Mutations at the interface of a minibinder with an AIG2-like protein

The target is a gamma-glutamylcyclotransferase AIG2-like domain-containing protein from Nitrospinota, or possibly one domain of it. The site combines strand residues and their adjoining loops with a nearby helical segment. All structures and binding outcomes described here are computed predictions, and none has been checked by experiment.

Target sequence: MSEKISVFTYNELMNEDYFKEMGFDCIEKVTVTLSAQRLVFNRLPPEGTGAEGQGLPNIEPTPNNAGMMEGVLYEMKDDFLPKLDEFHGYPSECNRKLMELNRHDFNTVRGIVYFAQPNRIGEKLKPNKALMQLYKKTRKEMTMLYFARLMNTRTCD

Starting sequence of the 93-residue binder: GERIYEVTAIITFEDESMRDMVYEDFRNHYKPVIKAEIKGDSIHVTALVNAKQAKKMIALLEEAGKASKKGLEVVVRDADTGEIIDDLNAIRN

Co-folded model of the target and the binder:
């Protein structure tokens, strides 16, 4: 019997069509929040990839543990973990850990969260337009306020 | 039994479009919210929460207050006694 994992996504995988296109499948999907972290775009693309000035999504602790970010939590078979690791370049590009997440009913759940290794964080990076278009197509998974703020993100291209 | 708190808030906006977005989010997404009303430039929100959820609710209200740019008022009460909780660090299960 396969065991189950839950993974919190705040990158391209938030878009379920993209998630499936990349070969993933889920048992259940729900929008959640991650407290005391904020969405930033300071992850360096893997060496030899990406455009100049391009940053990939990452999480970052907030001052005084204030604030929150949104993402999609997928419940899925644990068989997918190696493929999730490959997608994120774990362990060289990203690390991962189990974190507490909040459903909109304010019940807590736990999920795996990927984040950039310290040596893969850059400065003054911005996402590209392709990523921002994918977030735009993902509007229904977000609250209106979070989506509006996210759409104000400046791009590197 | 766990302790239940009533969190009430008034969020006042300069921007009517921002008020409406925040109102819709509280109306549609956050189940502990039992009441959300637009009253002029403000939204009035009431939620019933346990101690852990109260911290989450306050954090959400603070995010909405940043969007308001004009003001956020929050009152937390013990839902059984009506006693106002002055020190938010005293919120316990």
């Amino acid at each position: 019997m396969s065991e189950k994992i839950s993974v919190f996504t705040y990158n391209e995988l938030m878009n379920e069509d993209y998630f499936k296109e990349m070969g993933f499948d889920c048992i259940e999907k729900v929008t959640v929040t991650l407290s005391a972290q904020r969405l930033v775009f300071n992850r360096l693309p893997p060496e030899g990839t990406g455009a100049e000035g391009q940053g990939l999504p990452n999480i970052e602790p907030t001052p005084n543990n204030a604030g929150m970010m949104e993402g999609v939590l997928y419940e899925m078979k644990d068989d997918f973990l190696p493929k999730l690791d490959e997608f994120h370049g774990y362990p060289s590009e990203c690390n991962r850990k189990l974190m507490e997440l909040n459903r909109h009913d304010f019940n807590t759940v736990r999920g795996i969260v990927y984040f950039a290794q310290p040596n893969r964080i850059g400065e003054k990076l911005k996402p590209n337009k392709a990523l921002m278009q994918l977030y735009k197509k993902t509007r229904k998974e977000m609250t209106m306020l979070y989506f509006a703020r996210l759409m104000n993100t400046r791009t590197c291209d | 039994g766990e302790r239940i708190y009533e969190v009430t808030a008034i969020i006042t906006f300069e921007d009517e479009s921002m008020r409406d977005m925040v109102y819709e989010d509280f109306r549609n997404h956050y189940k502990p919210v039992i009441k959300a009303e637009i009253k002029g430039d403000s939204i009035h929100v009431t939620a019933l929460v346990n101690a852990k959820q109260a911290k989450k609710m306050i954090a959400l209200l603070e995010e909405a207050g940043k969007a308001s740019k004009k003001g956020l008022e929050v009152v937390v009460r013990d839902a059984d006694t009506g006693e106002i909780i002055d020190d938010l660090n005293a919120i316990r299960n």

In the starting model, binder helix 1 lies against target T143, M144 and L145 and reaches target H104 and F106. The binder loop that follows meets target H104, D105 and F106, while binder helix 2 covers target F106 and M68 and forms salt bridges with target E100 and R149. Every mutation is in the binder, and each step is compared with the parent sequence, meaning the best design up to that point.

In step 1, introducing Y30N is predicted to lower binding to the target sharply. Binder Y30, in helix 1, rests against target H104 and F106, whereas the asparagine variant cannot be placed reliably on the target. A short polar side chain probably cannot replace the broad surface that tyrosine offers these rings. The parent sequence is retained.

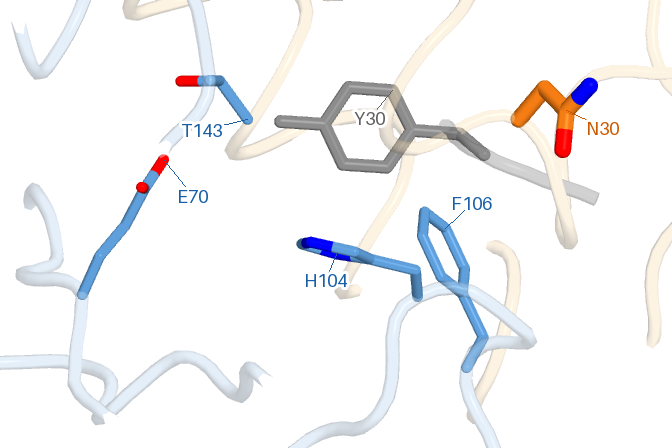
Y30N is overlaid on the earlier design's pose near target E70, H104, F106 and T143, with the old side chain gray, the new one orange and target residues blue. Here and below, any dashes link polar atoms that lie close in one sampled model; the text follows the consensus of the predictions, so the two can differ.

In step 2, L60F is beneficial for predicted binding. Leucine and phenylalanine at this helix 2 position both contact target M68 and F106. Elsewhere, binder H29 gains a hydrogen bond to target H104, and binder Q53 gains one to the backbone of target D105. Binder K56 trades its contacts with target N102 and the F106 backbone for a salt bridge to target E100. An aromatic ring suits methionine and phenylalanine neighbors, but the benefit may depend on these surrounding adjustments. L60F is carried forward.

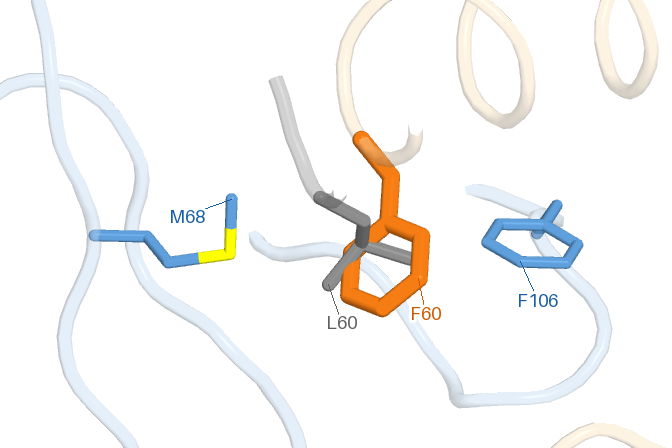
L60F is shown with target M68 and F106.

In step 3, the computed affinity conferred by Y30F, Q53E and E63S trails far behind that of the parent sequence, and no dependable bound arrangement emerges. Y30F removes a hydroxyl beside target H104 and F106. Q53E replaces an amide that hydrogen bonds to the backbone of target D105 with a carboxylate, which that aspartate could repel. E63S shortens a residue that contacts target A66 and M68 and hydrogen bonds to the target G67 backbone. Any of these could be responsible, and none is kept.

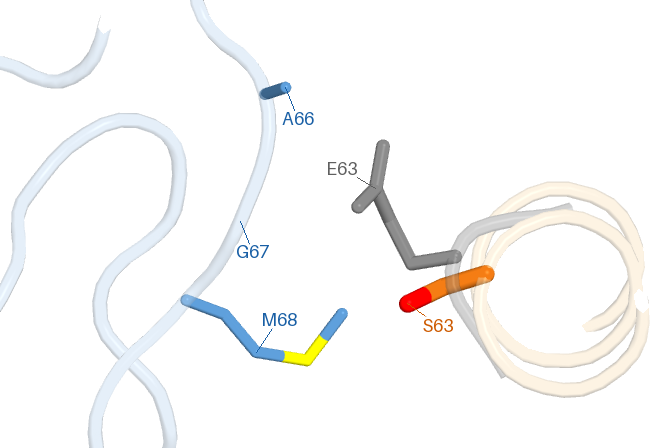
E63S is overlaid on the earlier design's pose beside target A66, G67 and M68.

In step 4, the binder carrying H29A forms a modelled interaction that is weaker than that of the parent sequence. The histidine, in helix 1, lies against target H104 and T143 and hydrogen bonds to the former, while alanine only grazes them. Binder V33 also takes over from binder P32 against target D105 and F106. Loss of the ring's packing is a plausible cause, and H29 stays.

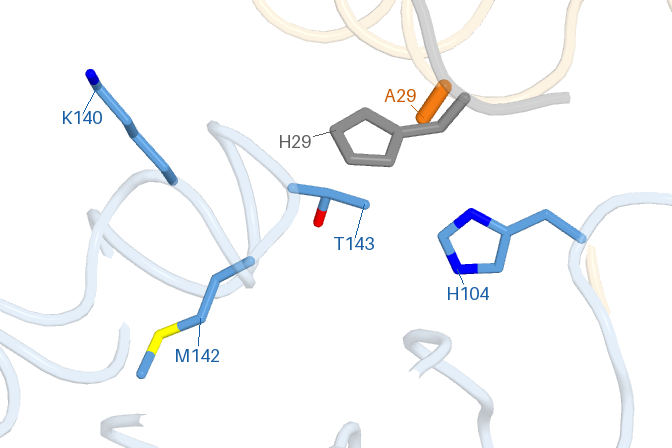
H29A is shown with target H104, K140, M142 and T143.

In step 5, M21V is predicted to be unfavorable. In helix 1, the methionine reaches target M144 and A148, whereas valine contacts target M144 and L145. Both side chains are nonpolar, so valine may simply be too small to cover this hydrophobic patch well. The mutation is dropped.

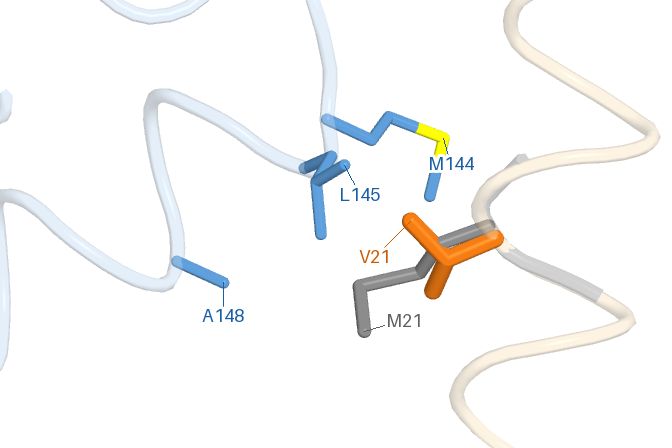
M21V is shown with target M144, L145 and A148.

In step 6, the prediction classifies S68A as roughly affinity-neutral. Neither serine nor alanine at this helix 2 position makes a lasting target contact, which fits the outcome. A new contact between binder M21 and target L145 brings no evident benefit, and the parent sequence is unchanged.

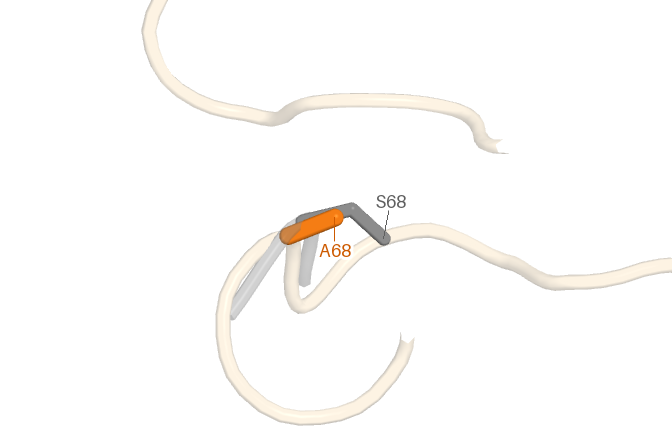
S68A is shown with no target residue near enough to draw.

In step 7, introducing D25E, K31R and M57Y is expected to lower binding greatly, leaving the binder's placement uncertain. Binder D25 hydrogen bonds to the backbone of target M144 and L145, a geometry that the longer glutamate could upset. Binder K31, in the loop, pairs its backbone with that of target H104 and touches target D105. Binder M57 sits against target F106, where a tyrosine could be crowded. The effects cannot be separated, and all three mutations are discarded.

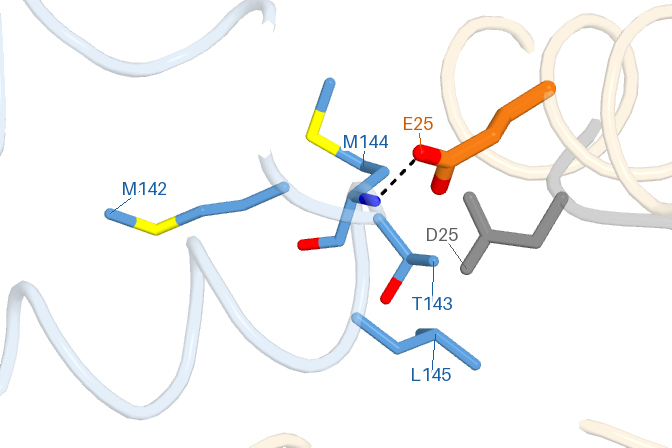
D25E is shown with target M142, T143, M144 and L145.

In step 8, the combination of M21I, E24M and A64L is beneficial for predicted binding. Binder I21 contacts target M144 and L145 instead of M144 and A148. Binder position 24 still meets target M144, now with a nonpolar side chain in place of a charged one. In helix 2, binder L64 brushes target L145, where alanine had no persistent contact. Better hydrophobic coverage of this target helix is a reasonable explanation, although no single mutation can be credited. All three enter the parent sequence.

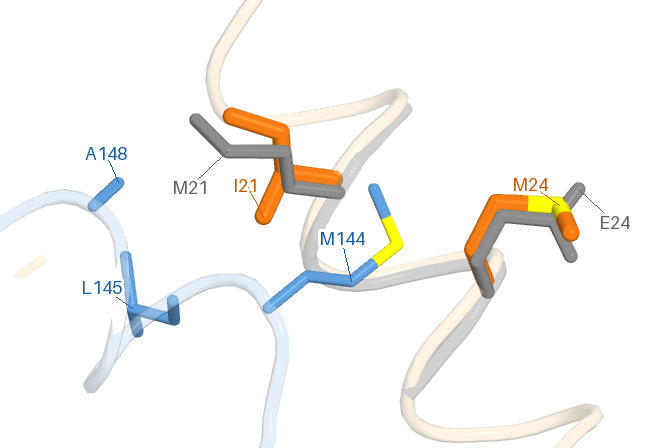
M21I and E24M are shown with target M144, L145 and A148.

In step 9, the predicted affinity conferred by K31R alone trails that of the parent sequence. In this background, lysine and arginine both make only marginal contact with target H104 and D105. The hydrogen bond from binder H29 to target H104 disappears, but the contacts do not clearly explain the decline. K31 is retained.

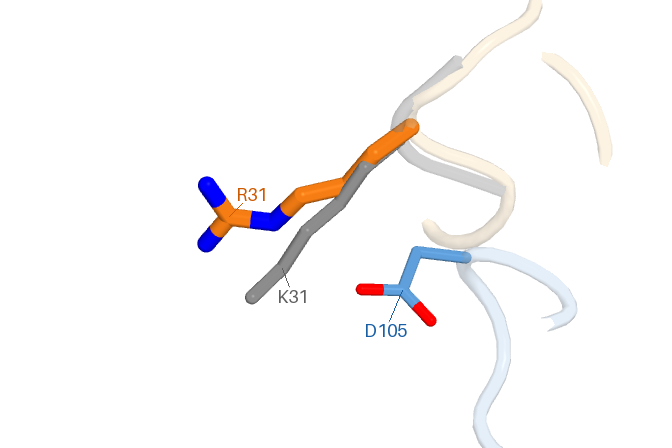
K31R is shown with target D105.

In step 10, the binder carrying the reversion F60L forms a modelled interaction that about matches that of the parent sequence. Leucine keeps the contact with target F106 and loses that with target M68. Meanwhile, binder M18 meets target L145, binder K56 meets target N102, and binder K31 regains its backbone hydrogen bond with target H104. These gains may compensate, suggesting that the advantage of phenylalanine depends on the surrounding sequence. F60 stays.

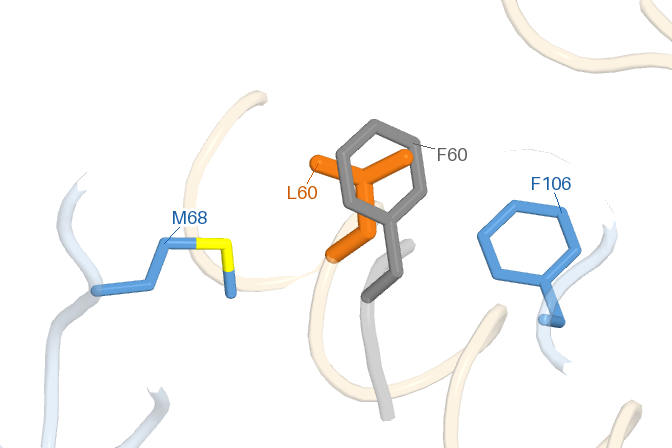
F60L is shown with target M68 and F106.

In step 11, F60V is computed to be unfavorable. Valine still touches target M68 and F106, so the identity of its partners does not account for the result. Being shorter than phenylalanine or leucine, it may fill the space less well, and its beta-branched shape is less suited to a helix. It is not adopted.

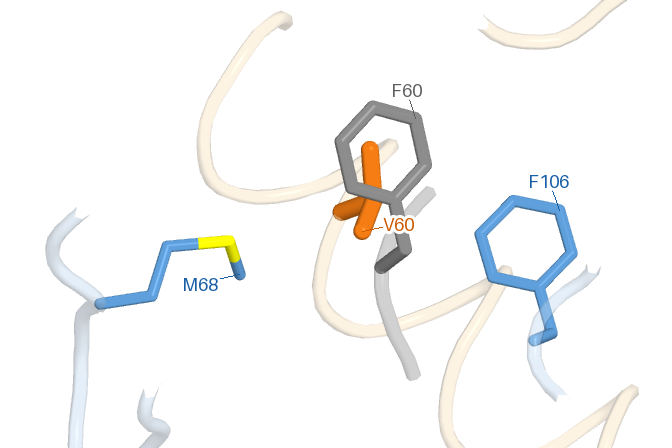
F60V is shown with target M68 and F106.

In step 12, K66M is classed as essentially affinity-neutral in the model. The lysine, in helix 2, only skims target A66, and methionine finds no regular partner. The position appears peripheral, and the parent sequence stands.

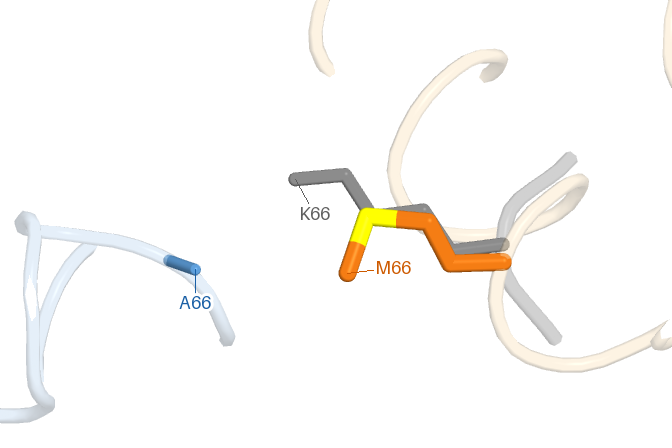
Binder K66M is shown with target A66.

In step 13, introducing D25P is predicted to lower binding severely. The aspartate nestles against target T143 and M144 and hydrogen bonds to the backbone of target M144 and L145, whereas the proline variant yields no trustworthy complex. Proline lacks the carboxylate that can accept bonds from backbone amides, and it may also distort helix 1. D25 is retained.

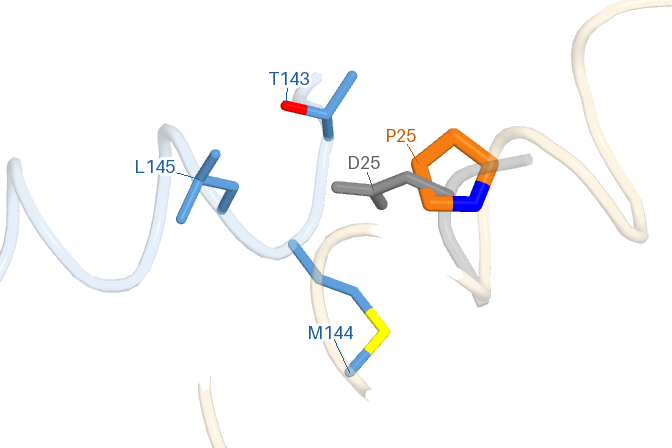
D25P is overlaid on the earlier design's pose beside target T143, M144 and L145.

In step 14, P32V is largely inconsequential for predicted binding. Valine contacts target D105 and F106 just as proline does, so either small nonpolar residue seems to serve in this loop. Binder M18 and Y30 gain contacts with target L145 and T143, respectively, while binder H29 loses its hydrogen bond to target H104. The parent sequence keeps P32.

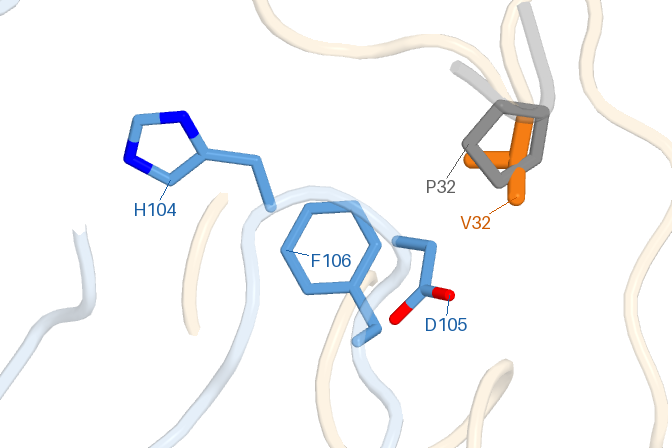
P32V is shown with target H104, D105 and F106.

In step 15, the computed affinity conferred by I21F roughly equals that of the parent sequence. Phenylalanine preserves the contacts with target M144 and L145 and extends to target A148. Bulk beyond that of isoleucine apparently adds little on this patch, and I21 remains.

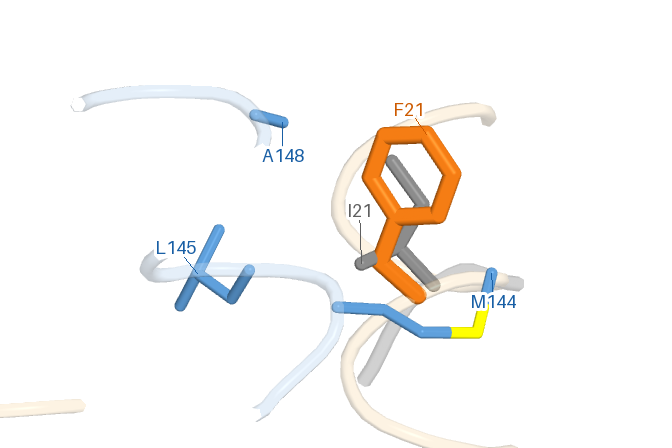
I21F is shown with target M144, L145 and A148.

In step 16, the binder carrying E63F forms a predicted interaction that is stronger than that of the parent sequence. The glutamate, in helix 2, touches target A66, G67 and M68 and hydrogen bonds to the G67 backbone. Phenylalanine contacts only target M68, but a ring against this nonpolar side chain may be worth more than a hydrogen bond that competes with water. Other shifts could contribute: binder M18 reaches target L145, binder H29 exchanges its side-chain hydrogen bond to target H104 for one to the target M142 backbone, and binder V33 replaces binder P32 at the interface. E63F is carried forward.

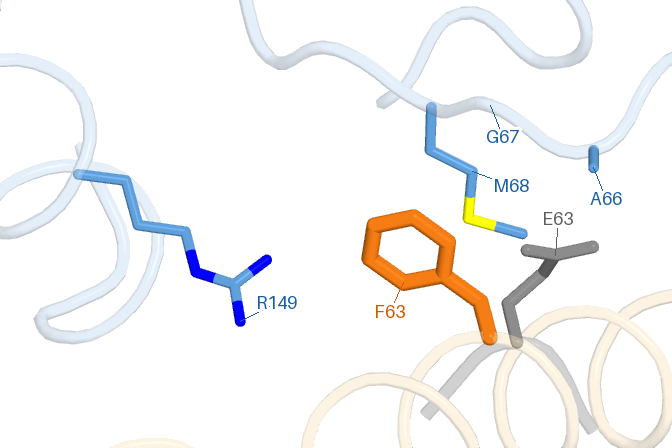
E63F is shown with target A66, G67, M68 and R149.

In step 17, V33I has no appreciable effect on modelled binding. Both residues at this loop position lie against target D105 and F106, so the extra carbon seems tolerated without being useful. Binder F63 additionally touches target G67. The mutation is not kept.

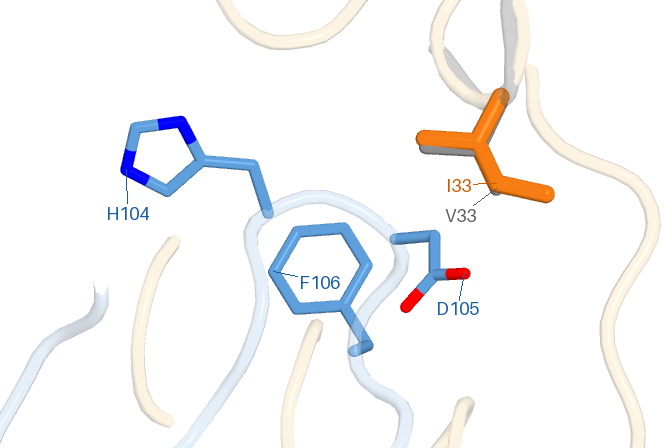
V33I is shown with target H104, D105 and F106.

In step 18, L88H is predicted to be about affinity-neutral. Neither residue at this binder loop position engages the target consistently, which probably explains why the change in polarity matters little. The parent sequence is unchanged.

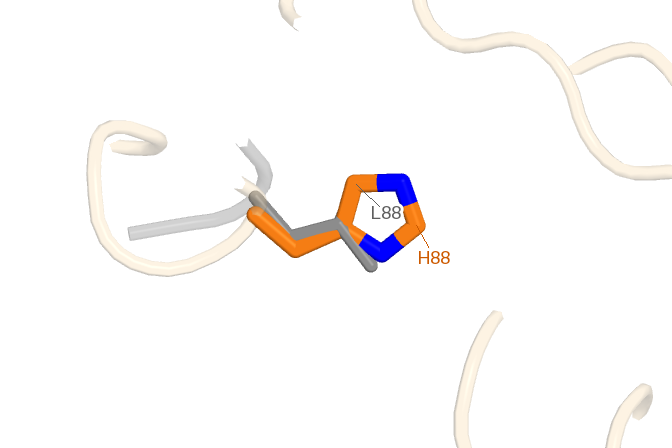
L88H is shown with no target residue near enough to draw.

The best design overall comes from step 16 and carries M21I, E24M, L60F, E63F and A64L. Its predicted binding is far better than that of the starting design, and its interface is modelled with confidence.

Final sequence: GERIYEVTAIITFEDESMRDIVYMDFRNHYKPVIKAEIKGDSIHVTALVNAKQAKKMIAFLEFLGKASKKGLEVVVRDADTGEIIDDLNAIRN

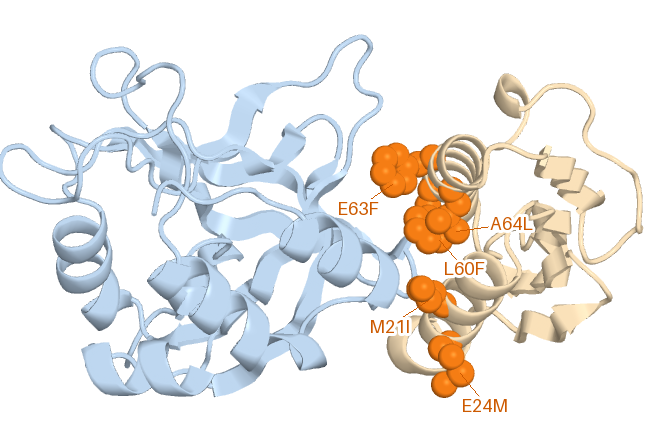
The final complex is shown with the target pale blue, the binder pale orange and the side chains that differ from the start as orange spheres.

For this target, the predictions favor nonpolar coverage of two patches, supported by well-placed polar groups. Target F106 and M68 are covered by binder Y30, M57, F60 and F63, with V33 and I34 contributing from the loop. Binder position 60 favors phenylalanine or, in some backgrounds, leucine, and position 63 favors phenylalanine over glutamate. Target M144 and L145 suit a sizeable hydrophobic residue at binder position 21, with I21, M24 and L64 beneficial as a group.

Among the polar residues, the models favor keeping binder D25 against the backbone of target M144 and L145, and binder H29 against target H104 and T143. Binder K52 and K56 pair with target E100, and binder Q53 bonds to the target D105 backbone, although their individual contributions are untested. Binder positions 32, 33, 66, 68 and 88 tolerate the substitutions tried without gain. The predictions argue against proline at binder position 25, asparagine at 30, alanine at 29, arginine at 31 and valine at 21 or 60, as well as the combinations Y30F/Q53E/E63S and D25E/K31R/M57Y.